Scientist: The target is a bacterial histidine phosphatase family protein: MDKIAQNQPKTLYLLRHAKSAWDNPKLSDFDRPLNKRGKENLLGLANVAAMLNSPPELIVTSPSRRTLDTSTGFCEGMSTLFKIEEEKELYHASKEEILRRIQKVPEKVQSLLIVGHNPGLEEFISWILLGSIVSIPLKMTTGSFVQMNLNVSLWSEMAPQKATLQLIIPGRFNSKLSI

The starting design is a 94-residue minibinder: SKKKMTKKQYKAFIIILEIFIEMIKENIPSDDKDANKFIKLIKKLIKVIKKNPDDTEEYEEILSELLELLGKTKNPLIIVIIIAVINAIKELLS

A model of the two together, with the target as the first chain:
Amino acid sequence: MDKIAQNQPKTLYLLRHAKSAWDNPKLSDFDRPLNKRGKENLLGLANVAAMLNSPPELIVTSPSRRTLDTSTGFCEGMSTLFKIEEEKELYHASKEEILRRIQKVPEKVQSLLIVGHNPGLEEFISWILLGSIVSIPLKMTTGSFVQMNLNVSLWSEMAPQKATLQLIIPGRFNSKLSI
Amino acid sequence: SKKKMTKKQYKAFIIILEIFIEMIKENIPSDDKDANKFIKLIKKLIKVIKKNPDDTEEYEEILSELLELLGKTKNPLIIVIIIAVINAIKELLS
């Protein structure tokens, strides 16, 4: 039983934070909140969660206000409670920093969601799917959600060109997933 | 895995396929032959799912054409989305 569970395919989800406000120049980038449209789009993210056959068991998020609020809004759309971990190294992380954090995920976790920022998210996605960032075919606009199928059985084995795309939902389509 | 998808799951799958069509149209010129062939194949897949989602022969025909297109296309957006659609069809066939 436990050996079979450890060897089951792992699922990686990636989410770019929802739209954020730019109207308060006294706030640092770290403290910038979601705007009204971003908060409304979080309701659409709940509909994404309802579609998932293997919903995330662990959410690892950049600790900025917009990514943390996006993470909690995604969780509020789920019927089960999920563990949210804040990771300071994900704040404006490079593709390499995103990969390193994924490689450290406990192998008992079968389904992982990373919530973060561009350009690192877009670059990570191209790198993992295609092996390079010469082309960035999947644009991660705010609120965009990606599911990948991994070609490796262990998080520690995650590497460039070791996943294929299962789905992408650009943020502008989140409302189309309602019922 | 040989279980049937629910009606709700088929509806969600169709919406995702429609999103793929819109992404292709937004990012690739409308006269691109590979993109137009891929859009036709996605639309055919949507029709099969709506009419008879157990139609193994139609899925196999679409899969064969997608594999041929994957072998010749150089467009990175088409490549990443084709592989997603191929993997979904293989799940439908299993």

Where do they meet?

Colleague: Binder helix 1 lies along a largely hydrophobic surface that includes target M51, L167, I168, P170 and F173. Helix 4 covers target L129, L130, P137 and L138, plus the strand around T164. All structures and binding effects here are computed and have not been tested experimentally.

Scientist: Is binding diminished in the variant with I16M, L77I and V80S?

Colleague: Yes, it is predicted to be greatly diminished. Binder V80 nestles against target L129, L130 and L138, whereas the small, polar serine hardly reaches that patch, a plausible cause. M16 keeps target L167 and I77 keeps target P137, but neighbouring helix 4 contacts disappear.

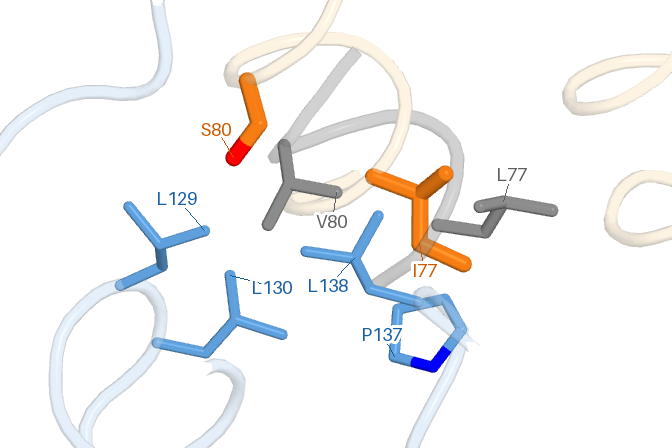
V80S and L77I beside target L129, L130, P137 and L138, with old side chains gray, new ones orange and target residues blue. These views use one predicted model apiece and draw its polar contacts as dashes; a bond that most other predictions lack is treated as absent in the text.

Scientist: How would you characterise the impact of P76E with V80T?

Colleague: The modelled bound state is essentially unaltered. E76 trades proline's contacts with target S135 and P137 for a hydrogen bond to S135. T80 retains target L138, perhaps because threonine preserves valine's branched shape.

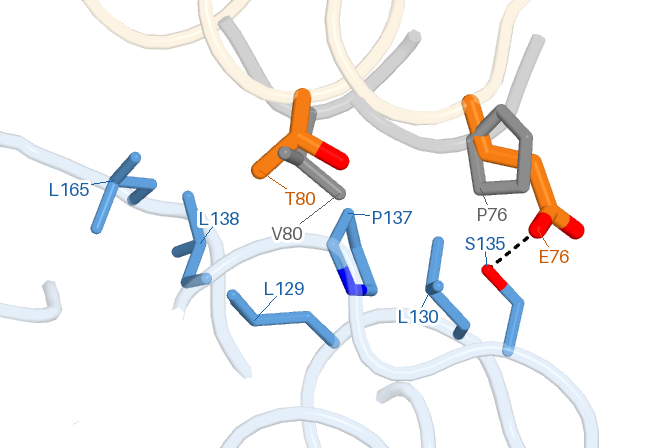
V80T and P76E near target L129, L130, S135, P137 and L138.

Scientist: Do Q9G and E26Q compromise binding relative to the parent sequence?

Colleague: Yes, in the prediction they do. Glycine loses the hydrogen bond to target N53 and generally destabilises helices. Neutral Q26 reduces a salt bridge with target R172 to a hydrogen bond. Either could matter.

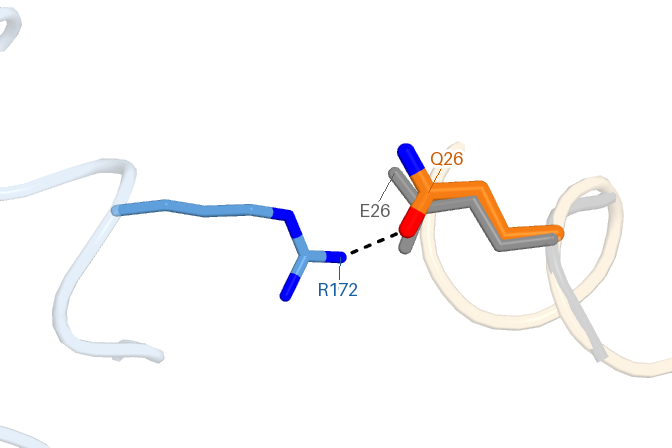
E26Q beside target R172.

Scientist: Does binding diminish with A12V, K44R and I83D?

Colleague: No, predicted binding is enhanced, and this variant becomes the parent sequence. V12 offers target M51 more hydrophobic surface than alanine does. D83 stays against target T164, and binder A84 gains a backbone hydrogen bond with target L165. Position 44, on helix 2, has no lasting target contact either way. No replacement can be credited alone.

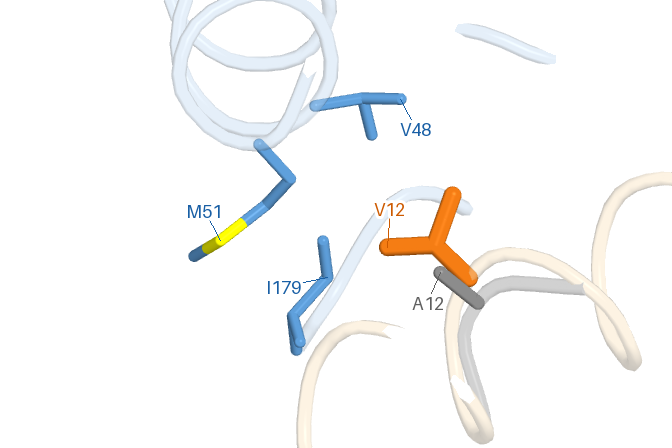
A12V near target V48, M51 and I179.

Scientist: What do F20V, E22K and A84N do to the bound state?

Colleague: It is severely destabilised in the model, which finds no reliable placement for the binder. In the parent sequence, F20 meets target I168, E22 meets target F173, and A84 sits against the target strand. Asparagine might crowd that strand, but there are no trustworthy new contacts to judge by.

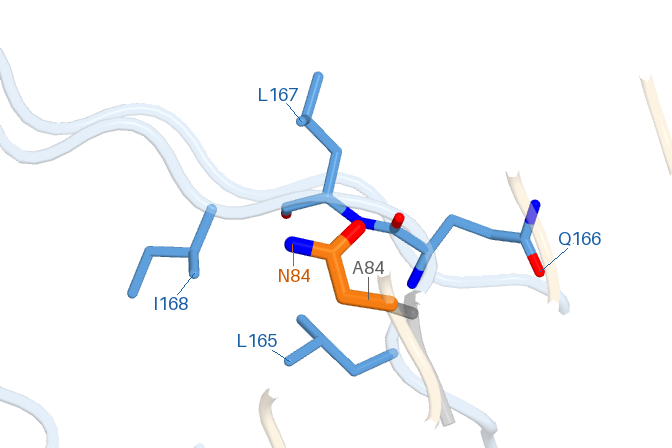
A84N beside target L165, Q166, L167 and I168.

Scientist: Is binding compromised by Q9L, E22K and M23Q?

Colleague: Yes, heavily, by prediction. Binder M23 rests on target I168 and P170, while polar glutamine only grazes I168. K22 loosens the contact with target F173 and may be repelled by nearby R172. L9 loses glutamine's already faint contacts.

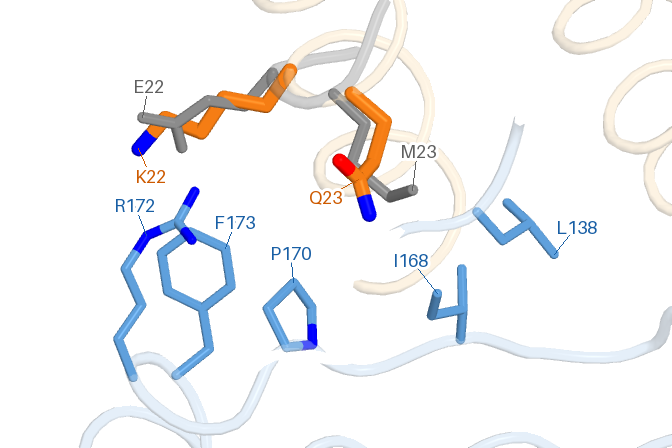
M23Q and E22K near target I168, P170, R172 and F173.

Scientist: Is it diminished in the variant with F20E, L77R and D83L?

Colleague: Yes, a large decline is predicted. E20 replaces an aromatic ring with a charge and hardly reaches hydrophobic target I168, probably a poor exchange. R77 still meets target P137, but binder P76 no longer does, and L83 loses target T164.

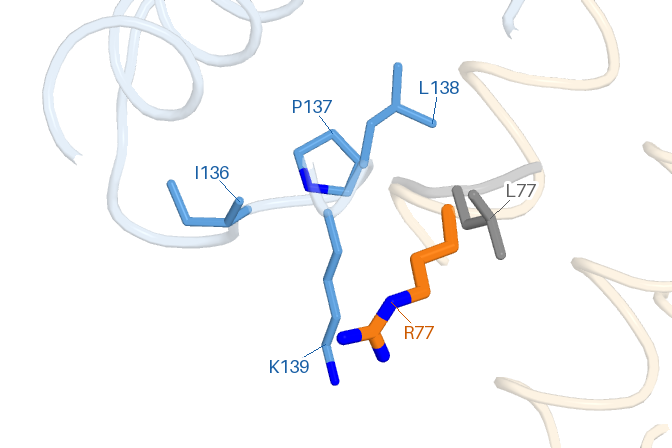
L77R near target I136, P137, L138 and K139.

Scientist: How would you describe the effect of I81L with A88T?

Colleague: The computed bound state is stabilised, so both enter the parent sequence. On helix 4, position 81 brushes target L165 before and after, with leucine also just reaching I168. Position 88 remains at the fringe of target Q166. Such light contacts don't explain the gain.

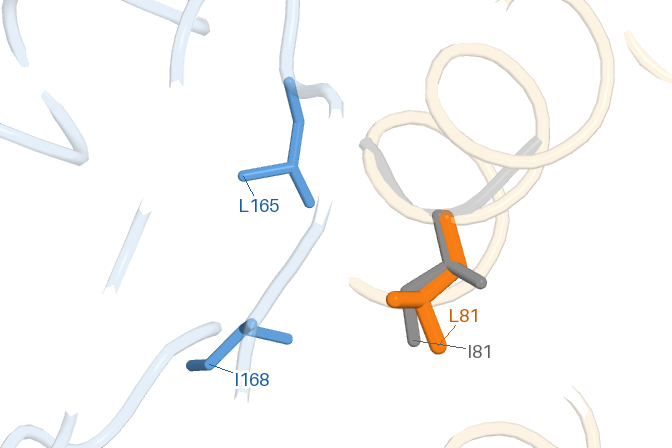
I81L beside target L165 and I168.

Scientist: Do I19G and E22D compromise binding?

Colleague: Yes, badly, according to the model. Glycine removes the side chain lying against target P170 and F173. The binder shifts, and binder M23 and P76 lose contacts. D22 gains target P170 and a salt bridge to R172, which apparently cannot make up for the missing hydrophobic bulk.

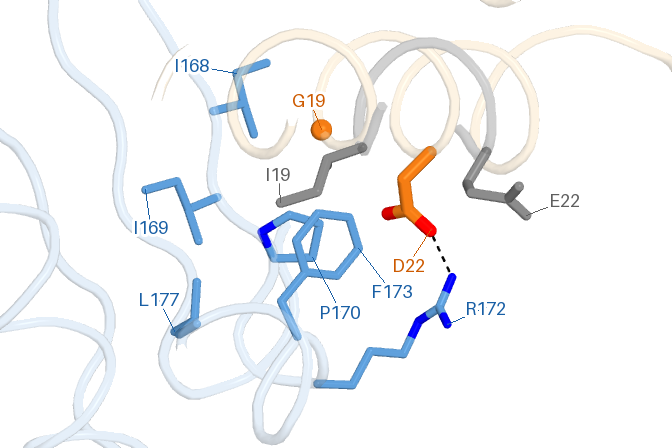
I19G and E22D near target I168, P170, R172 and F173.

Scientist: Does the variant with K11Q and V12I show diminished binding?

Colleague: No, predicted binding is about level. Q11 meets target I179 as lysine does, suggesting the charge is dispensable. I12 keeps target M51 and I179 but loses V48, so the larger side chain brings no evident benefit.

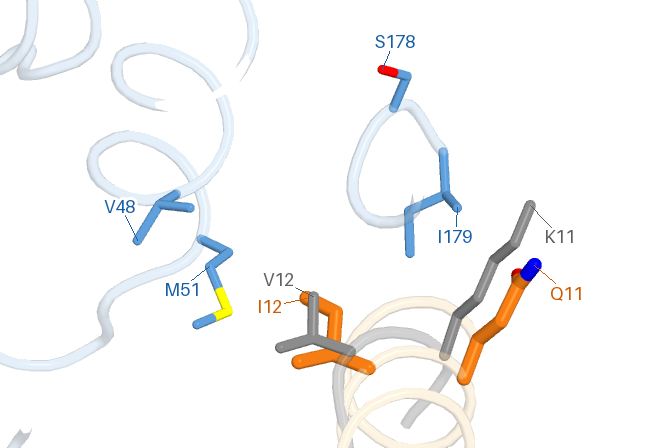
V12I and K11Q near target V48, M51 and I179.

Scientist: What is the impact of I19T, E26I and E91Y?

Colleague: The bound state is predicted to be destabilised. T19 still meets target P170 and F173, though with less hydrophobic surface, and I26 cannot form the salt bridge to target R172. Y91 preserves a hydrogen bond to target N53, so the other replacements are likelier causes.

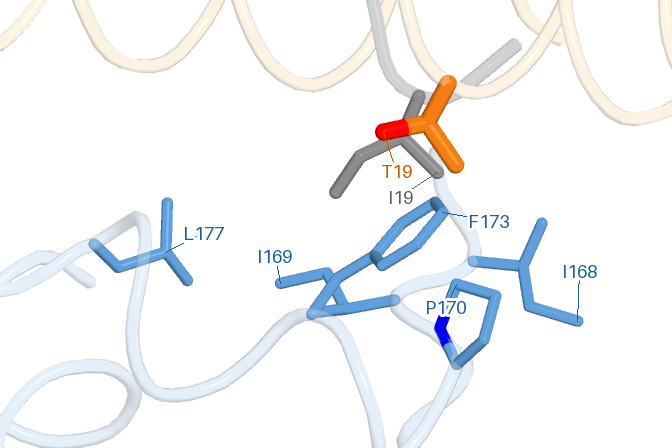
I19T near target I168, P170 and F173.

Scientist: Do F20M and A84M compromise binding against the parent sequence?

Colleague: Yes, modelled binding is weaker. M84 keeps the backbone hydrogen bond to target L165 and additionally reaches L167, but M20 loses target I168. Flexible methionine may be a poor substitute for the ring, though crowding at 84 remains possible.

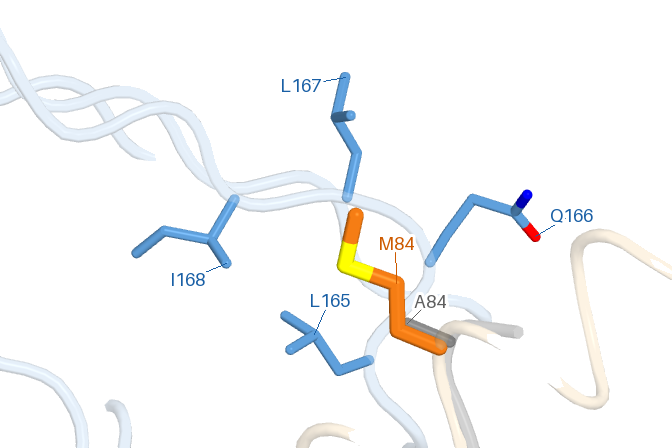
A84M beside target L165, Q166, L167 and I168.

Scientist: Is binding diminished with M23S, I79L and N87M?

Colleague: Yes, the predicted drop is steep. Short S23 loses target I168 and P170. M87 leans on target Q166 but cannot reproduce asparagine's hydrogen bonds to T164 and the L165 backbone. L79 gives up only a marginal contact with target L130, so it probably matters least.

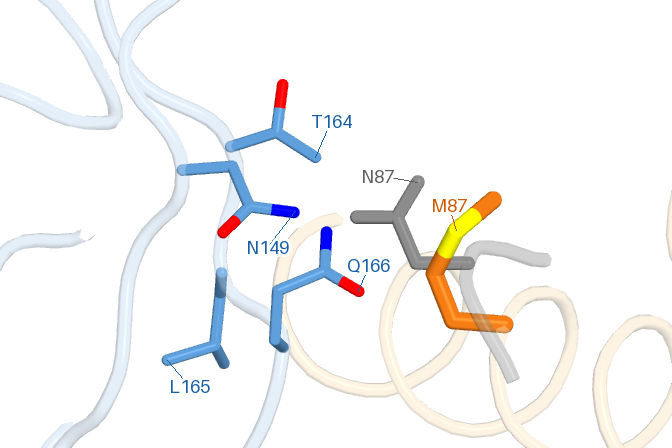
N87M near target N149, T164, L165 and Q166.

Scientist: How does the bound state respond to I16A with I19V?

Colleague: It is destabilised in the prediction. A16 scarcely reaches target L167, which isoleucine covers, while the smaller V19 retains target P170 and F173. Both remove hydrophobic volume, presumably leaving a looser fit.

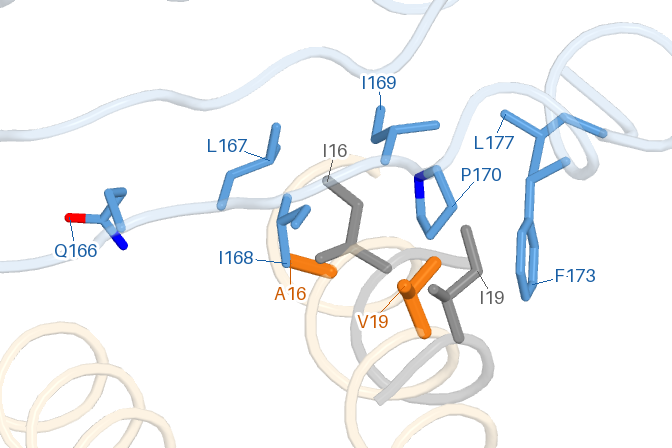
I19V and I16A near target L167, P170 and F173.

Scientist: Is binding compromised by E26D, P76K and D83W?

Colleague: No, it is predicted to roughly match the parent sequence. D26 preserves the salt bridge to target R172, suggesting that charge matters more than length. K76 keeps target S135 and P137 and adds L130. Even bulky W83 is accommodated at target T164.

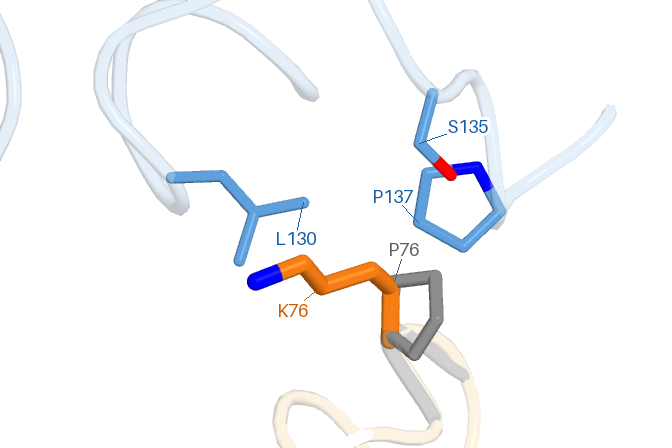
P76K beside target L130, S135 and P137.

Scientist: And do I15T and D83Q diminish binding?

Colleague: No, computed binding is essentially undiminished. Position 15 only skims target L177 with either side chain, so there is probably little to lose. Q83 meets target T164, as aspartate does.

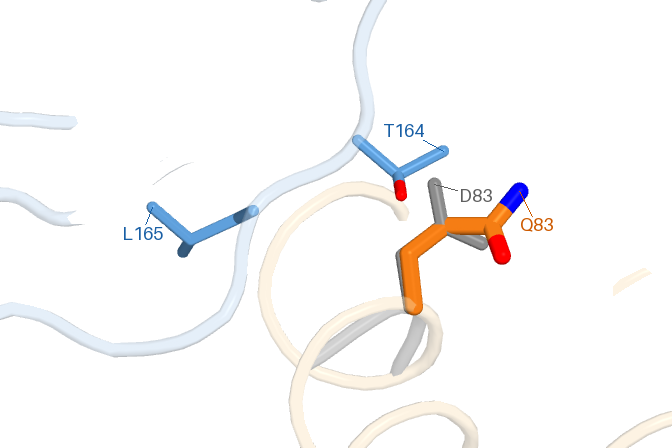
D83Q beside target T164 and L165.

Scientist: Which design comes out best overall?

Colleague: The one carrying A12V, K44R, I81L, I83D and A88T. It has a confidently modelled interface and is predicted to bind better than the start. Its sequence is: SKKKMTKKQYKVFIIILEIFIEMIKENIPSDDKDANKFIKLIKRLIKVIKKNPDDTEEYEEILSELLELLGKTKNPLIIVLIDAVINTIKELLS

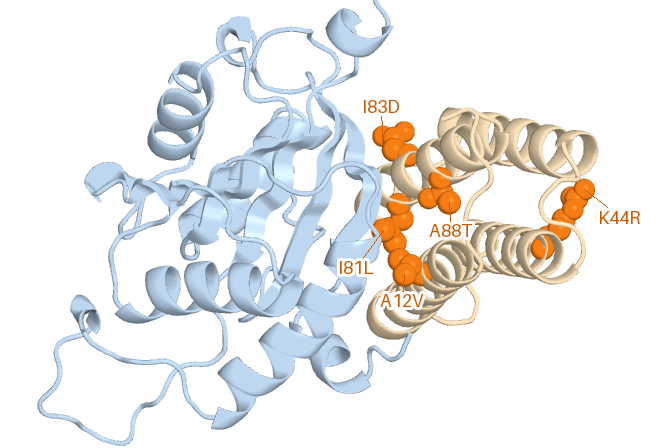
The final complex, with the target pale blue, the binder pale orange and side chains that differ from the start as orange spheres.

Scientist: So what does this target want from a binder?

Colleague: Every variant combines replacements, so individual preferences are inferences. On helix 1, the predictions favor a hydrophobic face: valine or isoleucine at 12 for target M51, I16 for target L167, I19 for target P170 and F173, and F20 and M23 for target I168. An acidic residue at 26 suits target R172.

On helix 4, they favor L77 against target P137, valine or threonine at 80 against target L138, and small A84 with hydrogen-bonding N87 along the target strand. Binder positions 11, 15, 76 and 83 appear more tolerant, although leucine at 83 occurs in a much poorer variant.

They argue against shrinking or adding polarity to binder positions 16, 19, 20 and 23, placing serine at 80 or lysine at 22, and giving up the charge at 26 or the hydrogen bonds at 87.